The target is UPF0102 protein COV49_04180 from the Patescibacteria group, or possibly one domain of it: MNYRQKVGKFGETLARDYLRRHGYEIIKTNLKVSYKEIDIIACRGRFVVFIEVKTRTSSAYGSADENLDSKKIDNLKKALNHYFYLNDNKLFNQEIDLNYVRIDLIAVDINRRKKIAKIKHYKDVAW

The starting binder is an antibody Fv, numbered sequentially along each chain: VH: QITLKESGPTLVKPTQTLTLTCTVSGFSLSEHYIHWIRQPPGKALEWLGVIGRGGDAHYNAAFMSRLTITKDNSKNQVVLTMNNMDPVDTATYYCARVKGGLRTIAYWGQGTLVTVSS VL: DIQMTQSPSSLSASVGDRVTITCKASQDIHHFLAWYQQKPGKAPKLLIYIASHRATGVPDRFSGSGYGTDFTFTISSLQPEDIATYFCQQQWSVPPTFGQGTKLEIK

A model of the two together, with the target as the first chain:
Amino acid sequence: MNYRQKVGKFGETLARDYLRRHGYEIIKTNLKVSYKEIDIIACRGRFVVFIEVKTRTSSAYGSADENLDSKKIDNLKKALNHYFYLNDNKLFNQEIDLNYVRIDLIAVDINRRKKIAKIKHYKDVAW
Amino acid sequence: QITLKESGPTLVKPTQTLTLTCTVSGFSLSEHYIHWIRQPPGKALEWLGVIGRGGDAHYNAAFMSRLTITKDNSKNQVVLTMNNMDPVDTATYYCARVKGGLRTIAYWGQGTLVTVSS
Amino acid sequence: DIQMTQSPSSLSASVGDRVTITCKASQDIHHFLAWYQQKPGKAPKLLIYIASHRATGVPDRFSGSGYGTDFTFTISSLQPEDIATYFCQQQWSVPPTFGQGTKLEIK
């Protein structure tokens, strides 16, 4: 596992810990949905949440909190819509109310020198 | 029973700001998206933007410089503000809710005609 | 943006006729197309979604088909109350985009 993969994996661990602290239950990690891989699938209340995690190691560039990847988010929404169409609105053999499906982005900015991470949780980023 | 209703002025002068209110009932704004769509007379529908469950708004690039969508969940109200109105902005304005995570408009307000004229 | 080209722009038919309207997308939208009916002075009404699924309460005479870029909307036996303008809408990409409409009249 190269450095970039190790940083990404650590960022996903931080995102899962963040989600648990905020009342989310982790259902699955690294799930393939059509041709996309979803980093985290979680639930809270009646919502099933599909989470993309972005990790950066330099706060000087500030890139982890950017929302420029709106096309990637739209492509993920398309993949989920297509997946649910093909699977008769089921996930893990359970019927899902699509009114309560959402896509979130978690941005993780890691400062290795100070051994701290900033986490920004952008809820409901795809419509 | 799901309902949406647009309210606001029907006549606006060029350069003025339009403010429309969508009042909803039968569902929670914290759980559903509200879209704004307009229809110029005799023309196709145009999507303006959407406000999400958490209150973040997203806009059609063609209008985003002039457009603001906000909401108050406790009042069941969504507000559209559109600056610098021009006669070409004359249209019927709708607020609407989509079907179950799909980009399909299942629930429409009755619409309100806004005329922009000197 | 995905452009939706609808034809014909207007159509006259008799009660009982089979009516067909087409919609073409500028890009592959898979099955993600909706059809709406709009009567004068009224909001659009959803008839068909995901190319072929009838919305609740929509009569069986209304149907849709298609995949990819080419879509068809059919009224199997035209009724007097079907006088309206009919629109397609792609439900695949943001922004959602609409056809110009087909105005349907009774002869």
């Amino acid at each position: 596992m190269n450095y970039r993969q190790k940083v990404g994996k650590f960022g996903e661990t931080l995102a899962r810990d963040y989600l648990r602290r905020h009342g989310y239950e982790i259902i699955k990690t690294n799930l393939k949905v059509s041709y996309k891989e979803i980093d985290i699938i979680a639930c809270r209340g009646r919502f099933v949440v599909f989470i993309e995690v972005k990790t950066r190691t330099s706060s000087a560039y500030g890139s982890a909190d950017e929302n420029l990847d709106s096309k990637k988010i739209d492509n993920l929404k398309k993949a989920l819509n297509h997946y649910f169409y093909l699977n008769d609105n089921k996930l893990f053999n359970q019927e899902i109310d699509l009114n309560y499906v959402r896509i979130d982005l978690i941005a993780v900015d890691i400062n290795r020198r100070k051994k701290i991470a900033k986490i920004k949780h952008y809820k409901d980023v795809a419509w | 029973q799901i309902t949406l209703k647009e309210s606001g002025p029907t006549l606006v002068k060029p350069t003025q700001t339009l403010t429309l209110t969508c009042t909803v009932s039968g569902f929670s704004l914290s759980e559903h998206y509200i879209h704004w769509i307009r229809q110029p007379p005799g023309k196709a529908l145009e999507w303006l933007g959407v406000i999400g469950r958490g209150g973040d708004a997203h806009y059609n690039a063609a209008f985003m410089s002039r457009l603001t969508i906000t909401k108050d969940n406790s009042k069941n109200q969504v507000v559209l503000t559109m600056n610098n109105m021009d006669p070409v902005d004359t249209a019927t304005y709708y607020c609407a809710r989509v079907k179950g995570g799909l980009r399909t408009i299942a629930y429409w307000g009755q619409g309100t005609l806004v005329t922009v004229s000197s | 943006d995905i452009q939706m080209t609808q034809s014909p722009s207007s159509l006259s038919a008799s009660v009982g006729d089979r009516v067909t309207i087409t919609c073409k997308a500028s890009q592959d939208i898979h099955h993600f197309l909706a059809w709406y009916q709009q009567k004068p002075g009224k909001a659009p009404k959803l008839l068909i979604y995901i190319a072929s699924h009838r919305a609740t309460g929509v009569p069986d005479r209304f149907s849709g088909s298609g995949y990819g870029t080419d879509f068809t909307f059919t009224i199997s036996s035209l009724q007097p109350e079907d006088i309206a303008t009919y629109f397609c809408q792609q439900q695949w990409s943001v922004p959602p985009t609409f056809g110009q409409g087909t105005k349907l009249e009774i002869k």

The site spans a helical stretch of the target from D74 to Y85, along with strand and loop residues including R46, F47, N99, D124 and W127. The light chain lies mostly against the helical stretch, and the heavy chain covers the strands and loops. All structures and effects on binding described here come from computation, not experiment.

True or false: with heavy-chain V50L, predicted binding falls below that of the starting design.

Result: False; it is about the same. In CDR-H2, valine and leucine both rest against target W127, and the extra carbon brings no evident benefit. The starting design remains the running best.

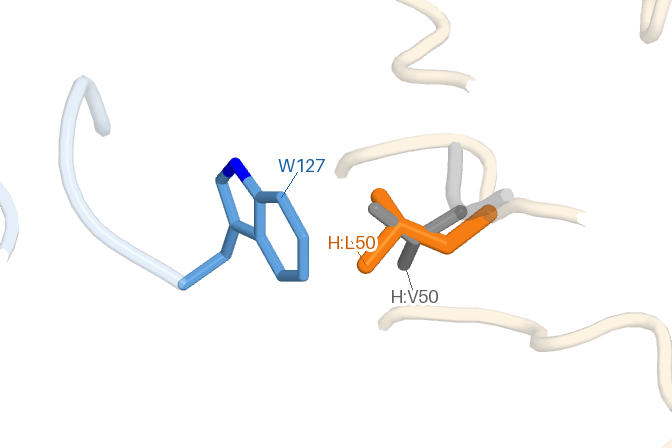
Heavy-chain V50L beside target W127, with the old side chain gray, the new one orange and the target blue. Throughout, dashed lines are the polar contacts of just the one model drawn; the text goes by what most predictions agree on, which may be fewer bonds.

Rank the variant with heavy-chain G52R and light-chain S93K against the running best: which is predicted to bind more strongly?

Result: The running best, by far. Beforehand, G52 in CDR-H2 has no steady target contact, and S93 in CDR-L3 hydrogen-bonds to target K78. The variant cannot be placed reliably on the target. Arginine may not fit where glycine sits, or lysine may repel target K78, but neither substitution is tested alone.

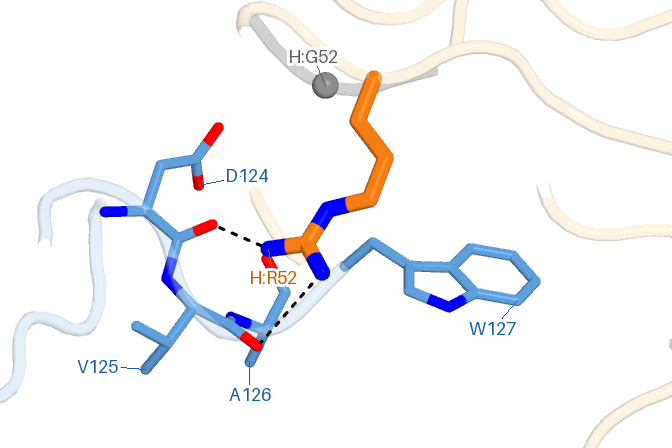
Heavy-chain G52R with target D124, V125, A126 and W127.

How does binding shift, if at all, with heavy-chain L102F?

Result: Predicted binding shifts upward. The leucine in CDR-H3 makes no lasting contact, whereas phenylalanine nestles among target N81, F84, Y85, N89 and L98. The broad ring probably fills this partly hydrophobic patch well enough to outweigh a lost hydrogen bond between the heavy-chain G101 backbone and target K77. L102F is carried forward.

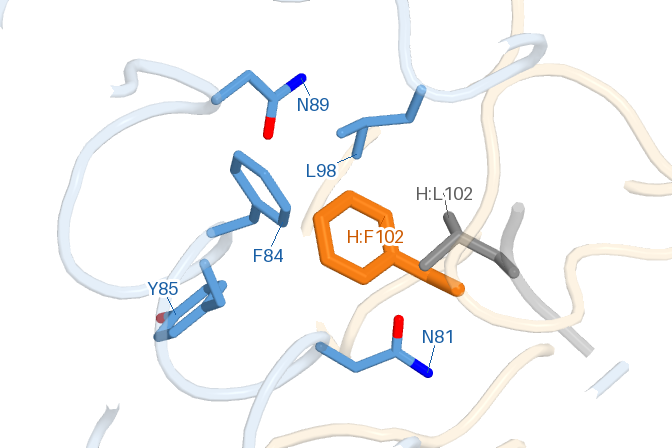
Heavy-chain L102F with target N81, F84, Y85, N89 and L98.

Is heavy-chain K99D a help, a hindrance, or neither?

Result: A help, as modelled. The CDR-H3 lysine only grazes target N99, while aspartate forms a hydrogen bond with it. A short hydrogen-bond acceptor seems to suit this spot better than a long, positive side chain. K99D joins the running best.

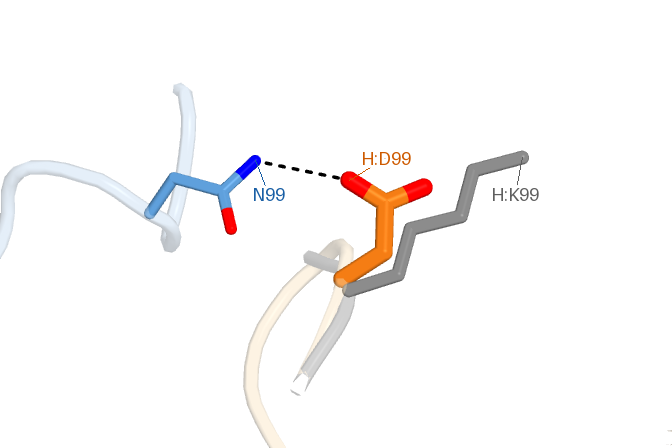
Heavy-chain K99D beside target N99.

Is the heavy-chain R103F variant a better binder than the running best?

Result: No, it is predicted to be poorer. Arginine in CDR-H3 makes a salt bridge with target D74 and a hydrogen bond to the backbone of target W127. Phenylalanine makes neither and simply leans on that tryptophan. Heavy-chain H35 also loses target W127, and heavy-chain F102 loses target F84 and Y85, suggesting that the ring disturbs its neighbours.

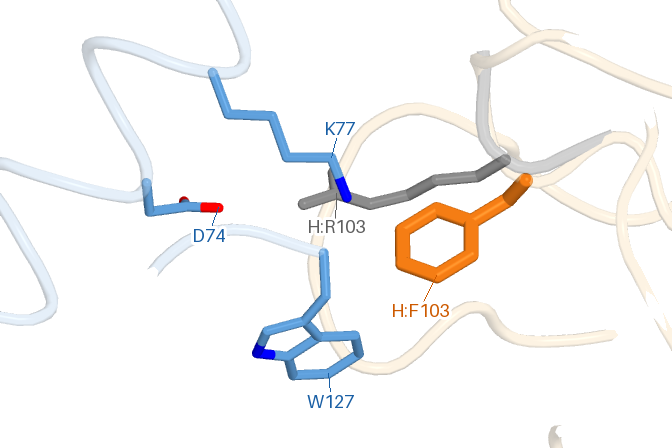
Heavy-chain R103F with target D74, K77 and W127.

Is heavy-chain D99M a gain or a loss for binding?

Result: A predicted loss. Methionine hardly meets target N99, and its nonpolar side chain is a poor replacement for aspartate as a hydrogen-bond partner. The hydrogen bond from heavy-chain H32 to target Y100 also disappears. The aspartate stays.

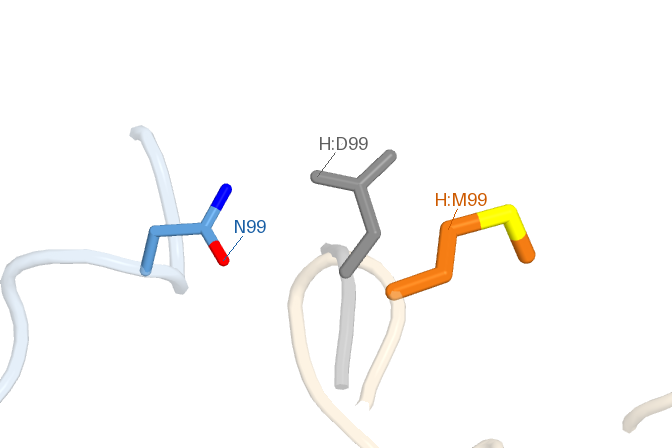
Heavy-chain D99M beside target N99.

True or false: with heavy-chain R103Y, the binder no longer holds the target as well as the running best.

Result: True, it is expected to bind less well. Tyrosine touches target K77 and W127, hydrogen-bonding to the first and to the backbone of the second, but gives up the salt bridge. Heavy-chain H35 and F102 shed the same contacts as with R103F, which again points to trouble accommodating a ring.

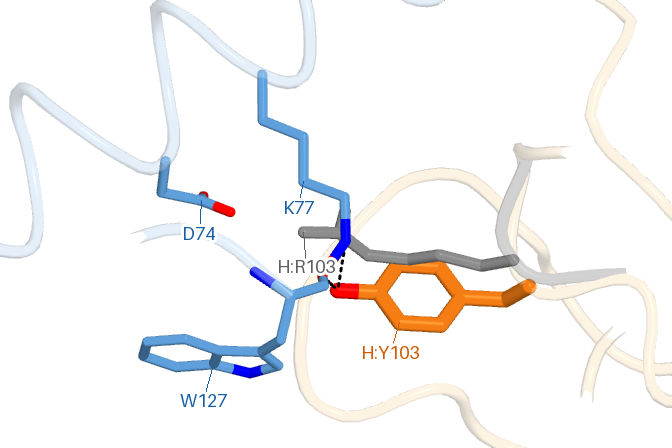
Heavy-chain R103Y with target D74, K77 and W127.

Which binds more strongly, the heavy-chain E31L variant or the running best?

Result: Neither; they are computed to be about equal. Leucine in CDR-H1 trades glutamate's salt bridge with target R46 for simple packing, and keeps the contacts with target F47 and Y100. The charge appears dispensable, but the running best is unchanged.

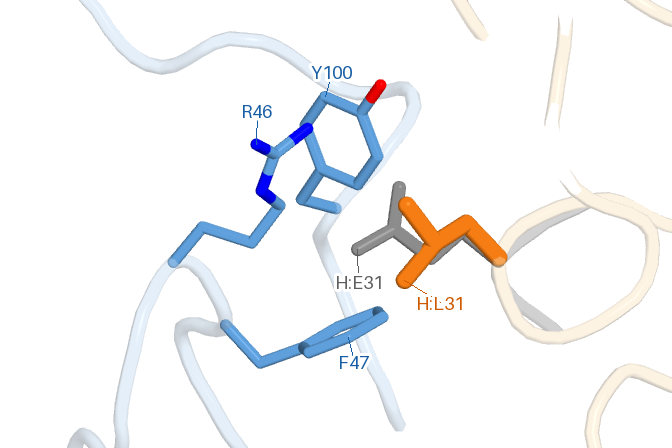
Heavy-chain E31L with target R46, F47 and Y100.

Which way, if any, does heavy-chain D99R move binding?

Result: Downward, in the prediction. Arginine only brushes target N99, and a new contact between light-chain W92 and target H82 does not compensate. Lysine, methionine and arginine all lack aspartate's hydrogen bond, a likelier explanation than positive charge alone.

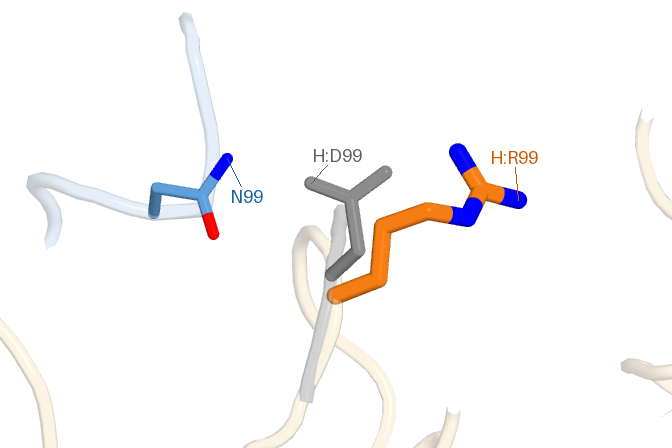
Heavy-chain D99R beside target N99.

What is the verdict on light-chain H53R together with light-chain V94N: help, hindrance, or neither?

Result: A predicted help. In CDR-L2, arginine lies against target Y85, which histidine scarcely reaches. In CDR-L3, asparagine gives up valine's contact with target D74 but stays against target W127 and adds a hydrogen bond to its backbone. Heavy-chain R103 also gains contact with target K77. Longer reach, the new polar bond or both may be responsible, and the pair enters the running best together.

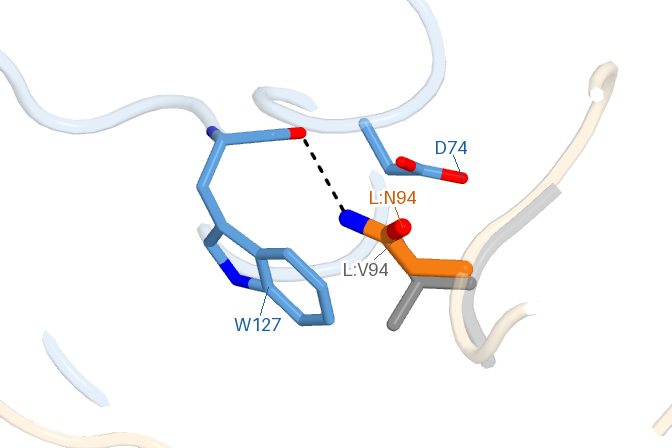
Light-chain V94N with target D74 and W127.

Does heavy-chain R103N make a better binder than the running best?

Result: No, they are modelled as on par. Asparagine loses arginine's bonds to target D74 and W127 and only skims target K77. Heavy-chain F102 loses target N89, and light-chain S93 its hydrogen bond to target D74. The contacts do not explain why this costs so little, although F102 does keep target F84 and Y85. Arginine is retained.

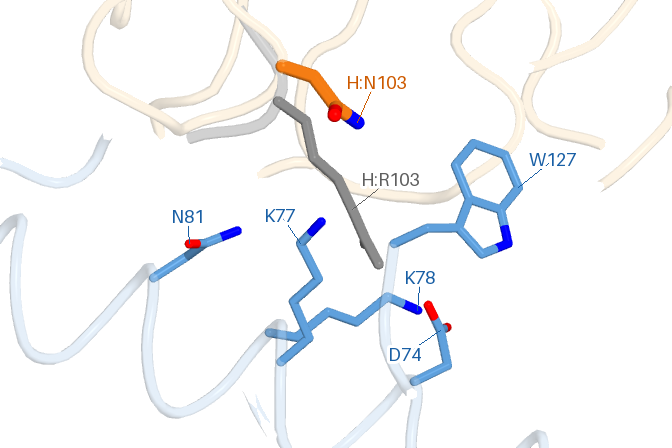
Heavy-chain R103N with target D74, K77, K78, N81 and W127.

Is the heavy-chain pair R53W and F102Y a gain or a loss?

Result: A large predicted loss. In the running best, R53 of CDR-H2 forms a salt bridge with target D124, touches target F47 and hydrogen-bonds to the backbone of target N99 and V101. The variant yields no trustworthy bound arrangement. Tryptophan probably cannot reproduce that network, and tyrosine's hydroxyl may fit poorly in the patch around target F84, but their effects cannot be separated.

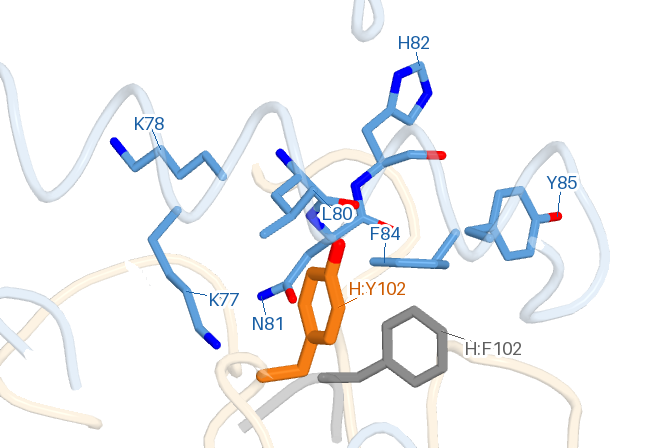
Heavy-chain F102Y, laid onto the earlier design's pose, with target residues including N81, F84 and Y85.

True or false: heavy-chain R103T leaves binding weaker than in the running best.

Result: False; it is predicted to bind about as well, and the running best stands. Threonine makes only glancing contact with target K77 and loses the same interactions as asparagine. Since both small residues are tolerated, the aromatic variants probably suffer more from bulk than from the missing salt bridge, though they are tested without the two adopted light-chain substitutions.

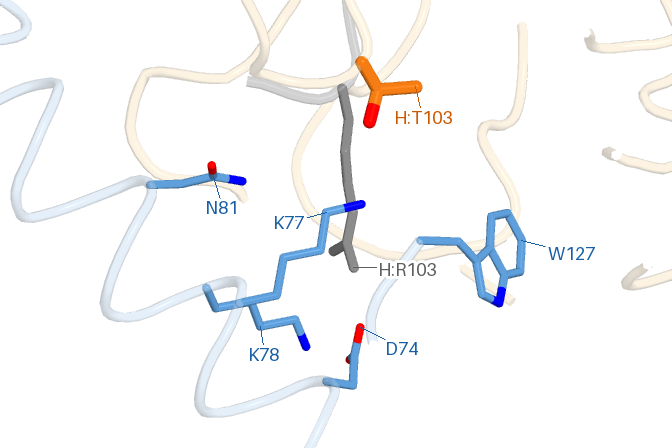
Heavy-chain R103T with target D74, K77, K78, N81 and W127.

How does heavy-chain Y33F rank against the running best?

Result: Their predicted binding looks equivalent. Removing the hydroxyl in CDR-H1 removes hydrogen bonds to target D124 and the backbone of target A126, while the ring still presses on target W127. Those bonds seem to add little overall. The tyrosine stays.

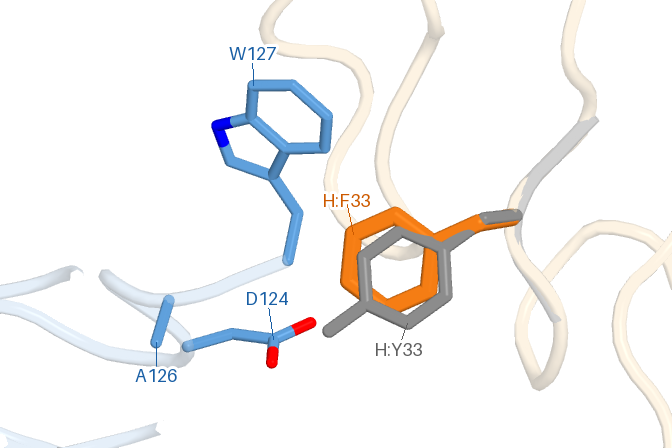
Heavy-chain Y33F with target D124, A126 and W127.

The overall best design carries heavy-chain K99D and L102F with light-chain H53R and V94N, and is predicted to bind far better than the start, with a confidently modelled interface: VH: QITLKESGPTLVKPTQTLTLTCTVSGFSLSEHYIHWIRQPPGKALEWLGVIGRGGDAHYNAAFMSRLTITKDNSKNQVVLTMNNMDPVDTATYYCARVDGGFRTIAYWGQGTLVTVSS VL: DIQMTQSPSSLSASVGDRVTITCKASQDIHHFLAWYQQKPGKAPKLLIYIASRRATGVPDRFSGSGYGTDFTFTISSLQPEDIATYFCQQQWSNPPTFGQGTKLEIK

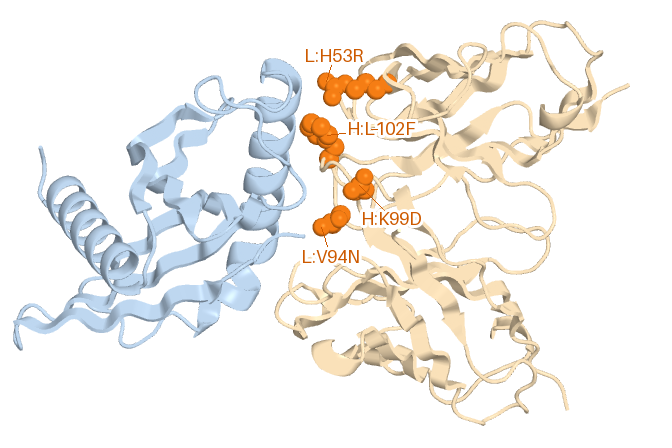
The whole final complex, with the target pale blue, the binder pale orange and side chains that differ from the start as orange spheres.

What does this target want from a binder? The predictions favor phenylalanine at heavy-chain 102, against the patch around target F84 and Y85, and aspartate at heavy-chain 99, hydrogen-bonded to target N99. As a pair, they favor light-chain R53 against target Y85 and light-chain N94 at the backbone of target W127. The best model also surrounds that tryptophan with heavy-chain Y33, H35, W47, V50 and H58, and pairs heavy-chain R53 with target D124.

On the heavy chain, the predictions tolerate leucine at 31 or 50, phenylalanine at 33 and small polar residues at 103, but disfavor long side chains at 99 and aromatic rings at 103. They weigh most heavily against two combinations: heavy-chain G52R with light-chain S93K, and heavy-chain R53W with F102Y.